# Side-chain substitutions in a nanobody against a DUF4376 protein

The target was a DUF4376 domain-containing protein from Hyphomicrobiales, possibly one domain of it: MNAERARRIIAGKIINGIHVTGRDEDARNLTNLALGAQVRIAGGDSTTLKTFRDGDNIDHDLTPPEIMSLWQQSSEYVSALYAASWALKALDPIPADFADDSYWPD

The starting binder was a nanobody of 118 residues: QVQLQESGGGLVQPGGSLRLSCIASGRLSSILLMGWFRQVPGKERTFVSGINLDDDTTYYVNSVKGRFTISRDRAKNTVYLQMNSLKPEDTAVYYCAAVNFRLFLYYWGQGTQVTVSS

Here is the predicted structure of the unmutated complex.
């Protein structure tokens, strides 16, 4: 079950047409872009585009608020995956079909 | 499961200096960034300065560049903000922040008050 949660984190999610993955390198890159976006917003820049390369190697040109939204929605997805895994563990015993998509967030 | 404890705030005159400290404890292996935000009553927290813990790259908002210096002591899991040439507009509650890159999540300290007044 922890392995299924990890698989879903790594596979990630498509957010507004952008494939965000939880691979360590991709997560670090997005987190660094989010810091850069925070710095630009604090300096009064909400419009300068920066390129984010997604999990399918597609480039997206994003404003600082768009980068922050992507980062926040990624946080919400990962939190939801953990919550789903805790709900499955609480069933006792854990269902044999715990990998079925019906137990996990979209 | 990260705890942050700030210290070093206080009352200073314009042109004075303060050094803020933030000690991190708990599960630190996924912490990529640490830094400082500040908040004036009635407004949102705003970024002040940050440091990337992998390569020590530093970041500053323009209004503090040349006056504030962020640094860290890896052995003590502590981040510092040296604040020089303080101005009344630097008056705020300063919050230490840490970023977990795997969870896309900020952790926050309790805040320390900095007041710059004649």
């Amino acid at each position: 079950m922890n392995a299924e949660r990890a698989r879903r984190i790594i596979a990630g999610k498509i957010i507004n047409g952008i494939h965000v993955t939880g691979r360590d390198e991709d997560a670090r890159n997005l987190t660094n872009l989010a810091l850069g976006a925070q710095v630009r917003i604090a300096g009064g820049d909400s419009t300068t585009l920066k390129t984010f390369r997604d999990g399918d190697n597609i480039d997206h040109d994003l404003t600082p608020p768009e980068i922050m939204s992507l980062w926040q929605q990624s946080s919400e997805y990962v939190s939801a995956l953990y919550a789903a895994s805790w709900a499955l563990k609480a069933l006792d015993p854990i269902p044999a079909d715990f990998a079925d998509d019906s137990y996990w967030p979209d | 499961q990260v705890q942050l404890q700030e210290s070093g705030g206080g009352l200073v005159q314009p042109g004075g200096s303060l050094r803020l400290s933030c000690i991190a404890s708990g599960r630190l292996s996924s912490i990529l960034l640490m830094g400082w935000f500040r908040q004036v009553p009635g407004k949102e927290r705003t970024f002040v300065s940050g440091i990337n813990l992998d390569d020590d790259t530093t970041y500053y908002v323009n209004s503090v560049k040349g006056r504030f210096t962020i640094s860290r002591d890896r052995a003590k899991n502590t981040v510092y903000l040296q604040m020089n040439s303080l101005k009344p507009e630097d008056t705020a509650v300063y919050y230490c922040a840490a970023v977990n890159f795997r969870l896309f999540l900020y952790y926050w300290g309790q805040g320390t008050q900095v007041t710059v007044s004649s």

We number residues sequentially along each chain, without an antibody numbering scheme. None of these binders was made or tested, so every structure and binding effect here is a prediction.

The site was mostly helical. One stretch of the target ran from D24 through A27, R28, T31, N32, L35, Q38 and V39 to A42, and a second supplied W71, S74, S75, V78 and Y82. The nanobody's CDR3 loop reached across both, while CDR1, CDR2 and framework residues F37, F47 and V61 lay along the first. In each round, a script made one substitution in the best design so far.

## Round 1: F to R at position 104

We began in CDR3, with F to R at position 104. The binder's F104 rested against the target's A27, W71, S74, S75 and V78, and its backbone hydrogen-bonded to S75.

The predicted effect was strongly unfavorable for binding. No reliable bound arrangement emerged, so we had no new contacts to inspect. Presumably a charged, flexible side chain was a poor replacement for a flat ring in this largely nonpolar pocket.

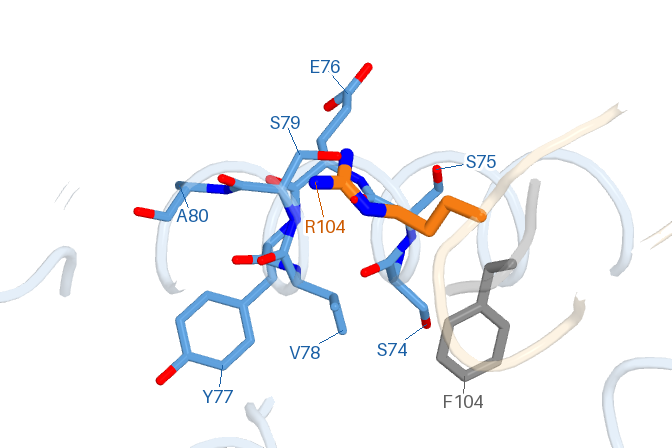
F to R at position 104 is overlaid on the earlier pose near target S74, S75 and V78, with the old side chain gray, the new one orange and target residues blue. Here and below, any dashes link polar atoms that lie close in one sampled model; the text counts only contacts that most of the models share.

## Round 2: F to K at position 104

Next came F to K at position 104, replacing the same ring between target A27, W71 and V78.

Predicted affinity went down sharply, and the variant could not be placed on the target with confidence. Burying lysine's charge costs favorable interactions with water, and the pocket seemed to offer no acidic partner in return.

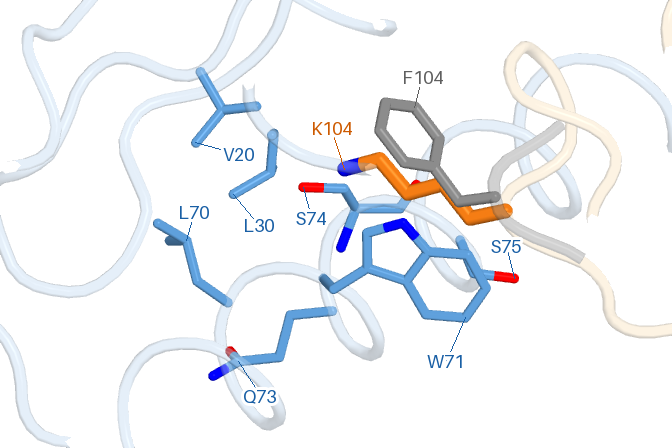
F to K at position 104 is overlaid on the earlier pose near target V20, L30, W71 and S75.

## Round 3: Y to I at position 59

In CDR2, the substitution was Y to I at position 59. The binder's tyrosine lay against target L35 and V39.

When we put isoleucine there, modelled affinity fell steeply, and the binding position became uncertain. Isoleucine is hydrophobic like those neighbors, but it may have lacked the reach and broad face to cover them.

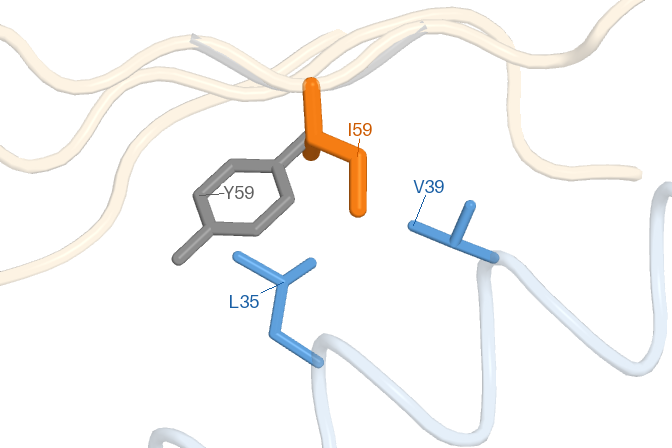
Y to I at position 59 is overlaid on the earlier pose beside target L35 and V39.

## Round 4: L to G at position 105

Back in CDR3 came L to G at position 105. This leucine only grazed the target's W71.

Introduced into the binder, glycine impaired predicted binding. The nanobody adopted a different pose, with the G105 backbone hydrogen-bonding to target Y82. Glycine gives a backbone extra freedom, so it may have loosened the loop by more than the new bond could repay.

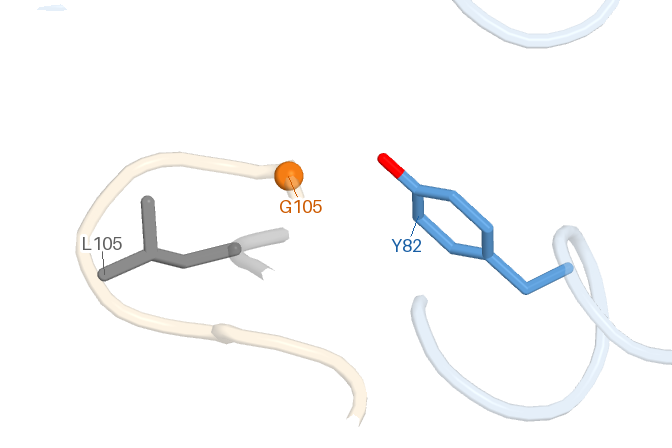
L to G at position 105 is shown near target Y82, with the old binder overlaid on the new pose.

## Round 5: F to W at position 101

Then came F to W at position 101. The binder's F101 sat against target D24, A27, R28 and T31, on one face of a helix.

The variant's computed affinity sank far below that of the best design so far, and no dependable complex emerged. Tryptophan kept the aromatic character, but its double ring may have been too large for the space.

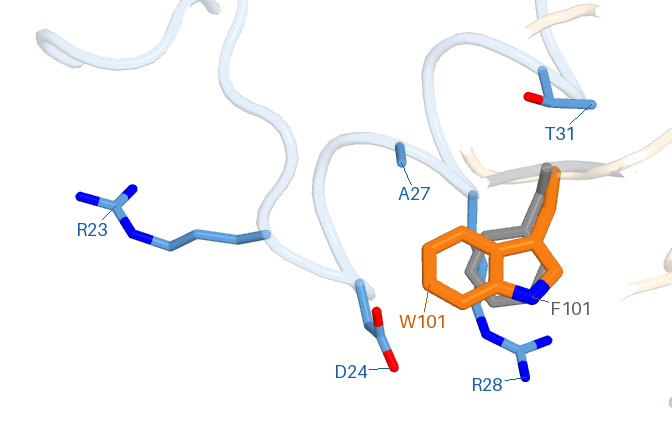
F to W at position 101 is overlaid on the earlier pose near target D24, A27, R28 and T31.

## Round 6: F to L at position 101

With F to L at position 101, a smaller side chain replaced the ring that covered the target from D24 to T31.

In the modelled complex, this was a strongly affinity-reducing change, again without a trustworthy pose. Since both a larger and a smaller hydrophobic residue had fared badly, the fit probably depended on phenylalanine's shape.

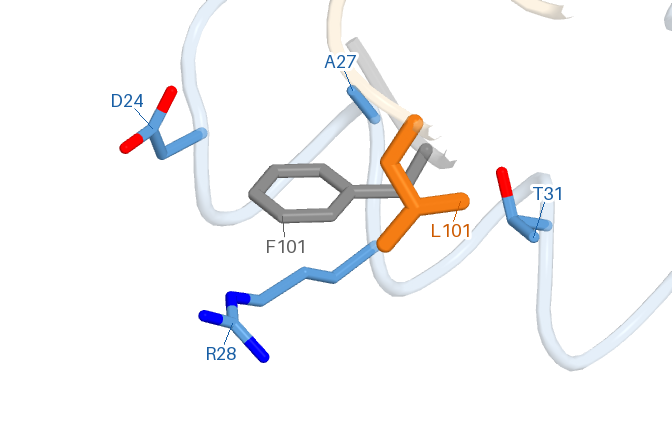
F to L at position 101 is overlaid on the earlier pose near target D24, A27, R28 and T31.

## Round 7: L to K at position 105

We returned to the binder leucine that brushed target W71, with L to K at position 105.

The predicted effect was favorable for binding, and the variant became the best design so far, carrying K105 forward. Lysine made only glancing contact with target W71 and S75, too little to explain the gain. Perhaps this marginal position suited a water-friendly side chain that, unlike glycine, still restrained the backbone.

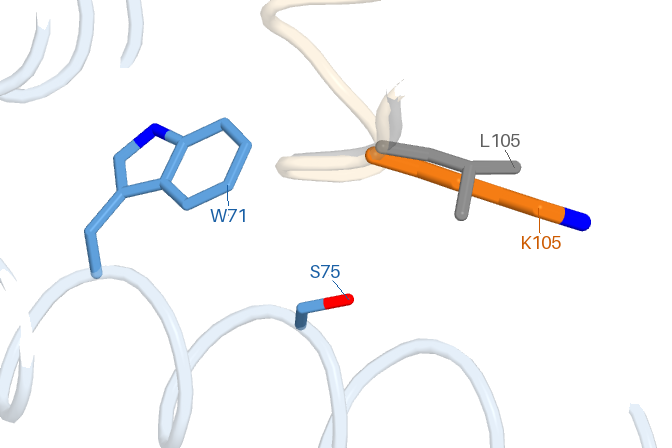
L to K at position 105 is shown beside target W71 and S75.

## Round 8: N to L at position 52

The next substitution was N to L at position 52, in CDR2. The binder's asparagine hydrogen-bonded to the target's N32.

Predicted affinity dropped a long way, and the binder's placement was unresolved. Leucine is close to asparagine in size, but its side chain cannot hydrogen-bond, which may have left the target's amide facing a nonpolar surface.

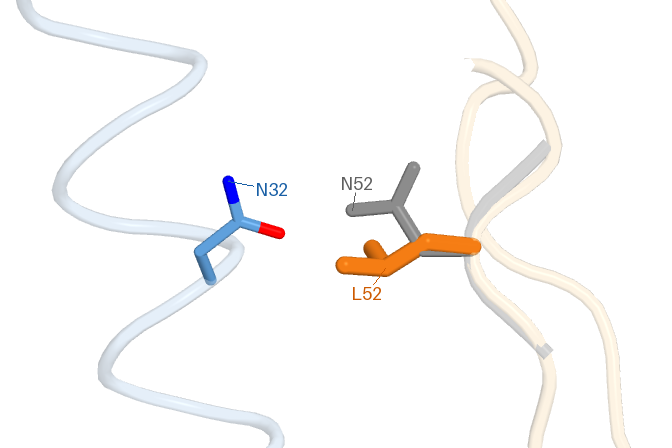
N to L at position 52 is overlaid on the earlier pose beside target N32.

## Round 9: F to R at position 104

F to R at position 104 came up again, now alongside K105. Here the binder's F104 touched target L30 as well as A27, W71, S74, S75 and V78.

With arginine in place, modelled affinity fell heavily. This time we had contacts to read. R104 hydrogen-bonded to target S74 and the backbone of T21, stayed against W71, S74 and S75, and kept its backbone bond to S75. But it no longer touched A27, L30 or V78, and the binder's V99 lost contact with W71. Apparently, extra hydrogen bonds could not replace that nonpolar packing.

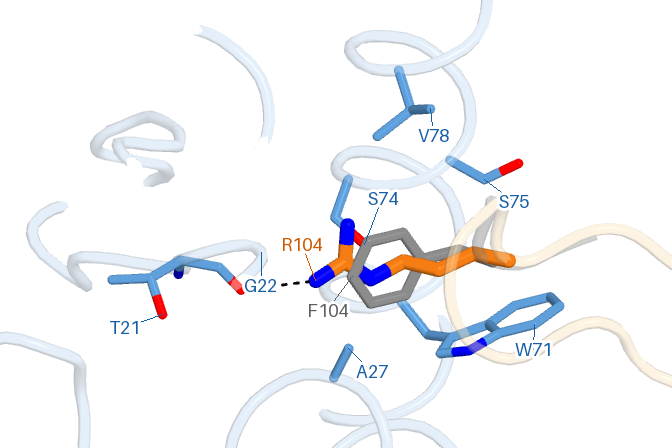
F to R at position 104 is shown among target T21, A27, W71, S74, S75 and V78.

## Round 10: D to T at position 54

In CDR2 came D to T at position 54. The binder's aspartate formed a salt bridge with target R28.

Threonine severely impaired predicted binding, and no convincing pose was found. A neutral hydroxyl can hydrogen-bond but cannot balance arginine's positive charge, so the lost ion pair was the likely cause.

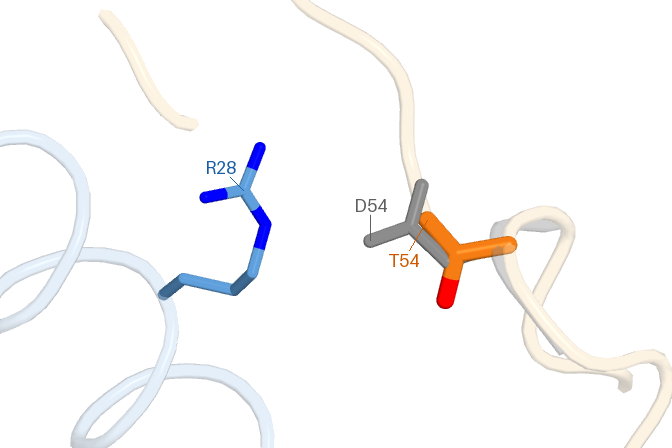
D to T at position 54 is overlaid on the earlier pose beside target R28.

## Round 11: F to L at position 101

F to L at position 101 was repeated in the K105 design, where the ring still met target D24, A27, R28 and T31.

Expected affinity ended up far below that of the best design so far, with the pose again in doubt. The lysine nearby evidently did not make up for the missing ring.

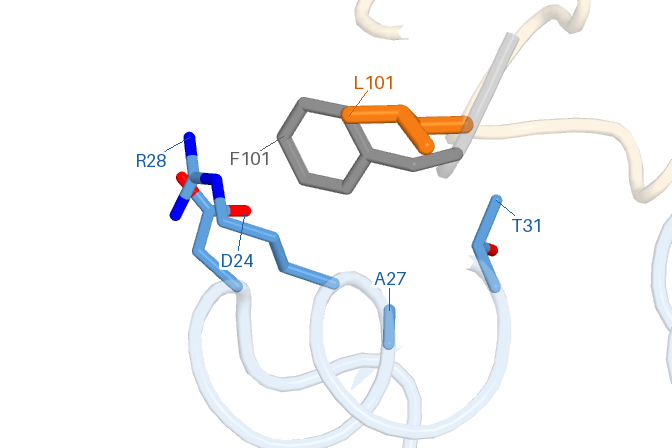
F to L at position 101 is overlaid on the earlier pose beside target D24, A27, R28 and T31.

## Round 12: F to W at position 104

Next was F to W at position 104, enlarging the binder's ring among target A27, L30, W71, S74, S75 and V78.

For the computed complex, this change greatly reduced affinity. W104 kept all those contacts and the backbone bond to S75, and even reached target V20. However, the binder's V99 came away from W71. The larger ring may have disturbed the surrounding loop, a reminder that touching more residues need not mean fitting better.

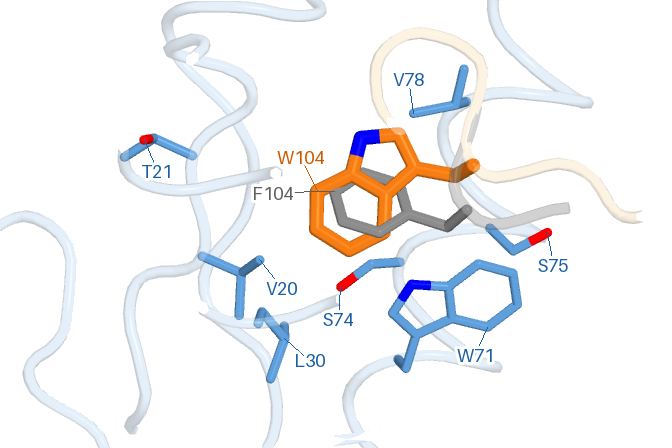
F to W at position 104 is shown among target V20, L30, W71, S75 and V78.

## Round 13: F to H at position 104

F to H at position 104 put a different ring in the pocket lined by target A27, L30, W71 and V78.

The predicted effect was highly unfavorable, and the complex could not be modelled reliably. Histidine is aromatic but smaller and more polar, so it probably matched this lining poorly.

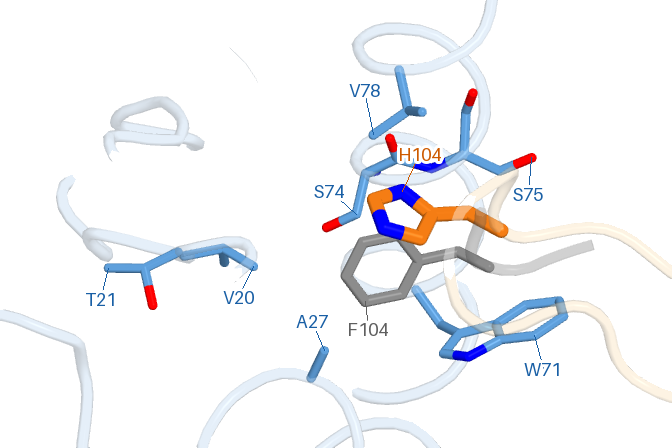
F to H at position 104 is overlaid on the earlier pose near target A27, W71, S75 and V78.

## Round 14: F to M at position 101

Then came F to M at position 101, replacing the binder ring that lay on target D24, A27, R28 and T31.

Predicted affinity went far down, with no well-defined pose. Methionine can bend to fit many hydrophobic spaces, but this one seemed to call for a rigid, flat face of phenylalanine's size.

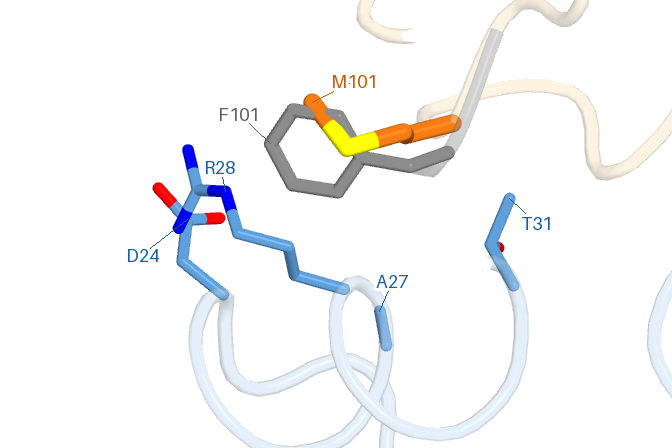
F to M at position 101 is overlaid on the earlier pose near target D24, A27, R28 and T31.

## Round 15: L to Q at position 33

In CDR1, the substitution was L to Q at position 33. In the best design so far, this leucine touched only target L35.

When we put glutamine there, modelled affinity rose greatly, and the design with Q33 and K105 was carried forward. Q33 still leaned on L35, while the binder's framework residue F47 gained contact with target A42. Glutamine may have suited the polar surroundings near target T31 and N32 and let the framework settle closer. It showed no new hydrogen bond to the target, though, and the contacts only partly explained so large a gain.

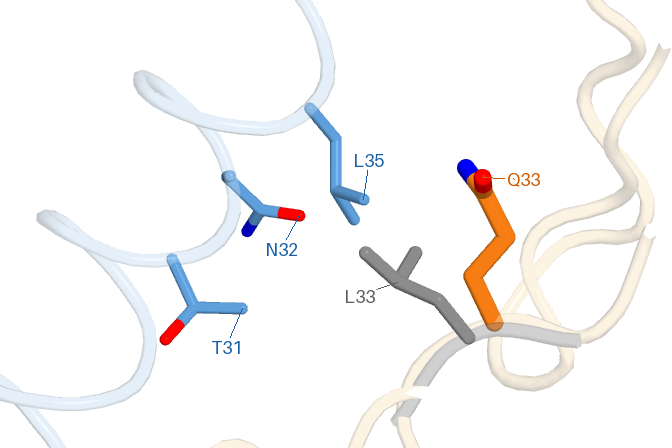
L to Q at position 33 is shown near target T31, N32 and L35.

## Round 16: F to S at position 104

F to S at position 104 removed the binder's ring from among target A27, L30, W71, S74, S75 and V78.

Serine badly impaired predicted binding and left no credible bound arrangement. So short a side chain would probably leave most of the pocket empty.

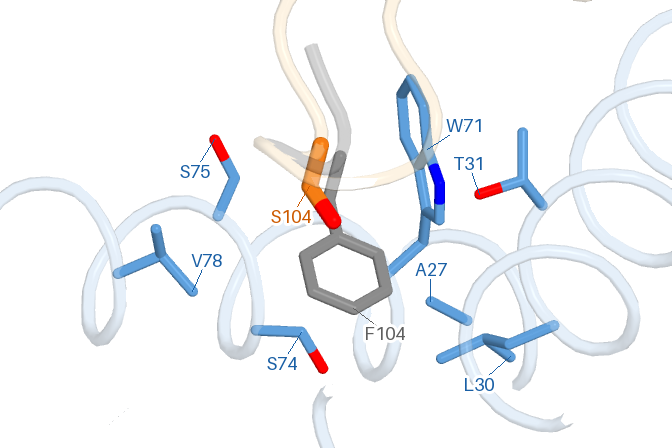
F to S at position 104 is overlaid on the earlier pose near target A27, L30, W71 and V78.

## Round 17: L to T at position 32

In CDR1 came L to T at position 32. The binder's leucine nestled against target R28, T31 and N32.

Computed affinity sank far below that of the best design so far, and the pose was uncertain. Even polar residues offer carbon surfaces for packing, and threonine may have been too short to reach them.

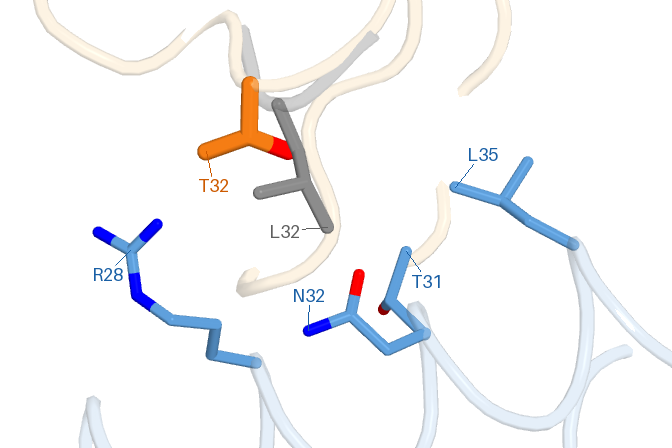
L to T at position 32 is overlaid on the earlier pose near target R28, T31 and N32.

## Round 18: R to L at position 102

In CDR3, the substitution was R to L at position 102. The binder's arginine formed a salt bridge with target D24.

In the model, this was a strongly affinity-reducing change, and the binder had no secure placement. Leucine could offer neither charge nor side-chain hydrogen bonds to the aspartate, which likely accounted for the loss.

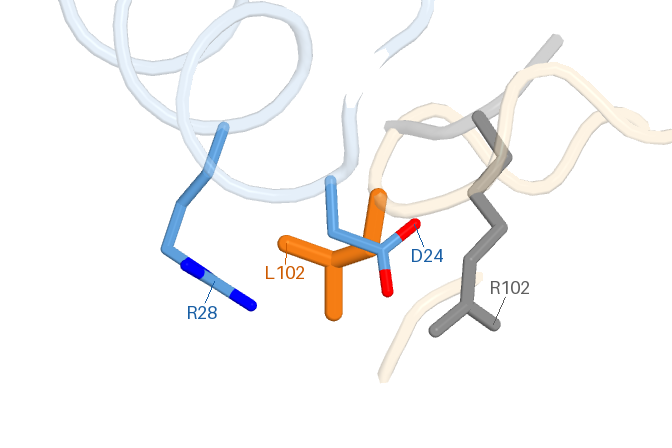
R to L at position 102 is shown near target D24 and R28.

## The resulting design

The best design overall combined L to K at position 105 with L to Q at position 33: QVQLQESGGGLVQPGGSLRLSCIASGRLSSILQMGWFRQVPGKERTFVSGINLDDDTTYYVNSVKGRFTISRDRAKNTVYLQMNSLKPEDTAVYYCAAVNFRLFKYYWGQGTQVTVSS

Its predicted binding was far better than that of the starting design, and its interface was modelled with confidence.

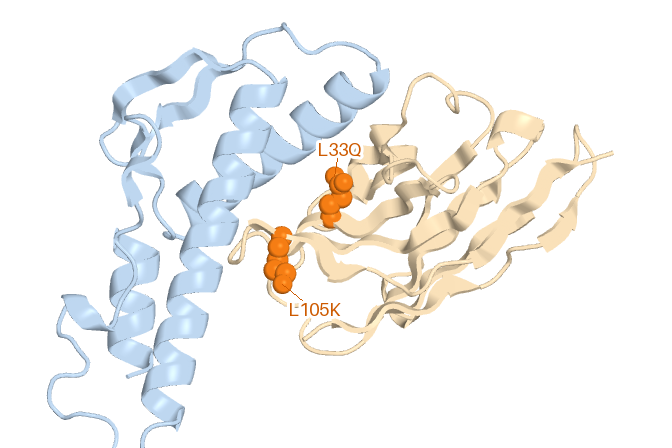
The whole final complex is shown with the target pale blue, the binder pale orange and the side chains that differ from the start as orange spheres.

## What this target wants from a binder

The predictions favored phenylalanine at binder positions 101 and 104, the first lying on the target helix from D24 to T31 and the second filling the pocket around A27, L30, W71 and V78. Every replacement tried, whether larger, smaller, more flexible or more polar, did far worse.

Around those rings, they favored keeping two salt bridges, binder D54 to target R28 and binder R102 to target D24, along with leucine at position 32 and tyrosine at 59. Asparagine was preferred to leucine at 52, although its hydrogen bond was absent from the final model. The binder's F37, F47, V61, V99, L103 and Y106 also touched the target but were never varied.

The predicted gains came where leucine made limited contact and gave way to a long polar side chain, glutamine at 33 and lysine at 105. The models argued against glycine at 105, against neutralizing either salt bridge, and against trading a well-fitted ring for extra bulk or hydrogen bonds.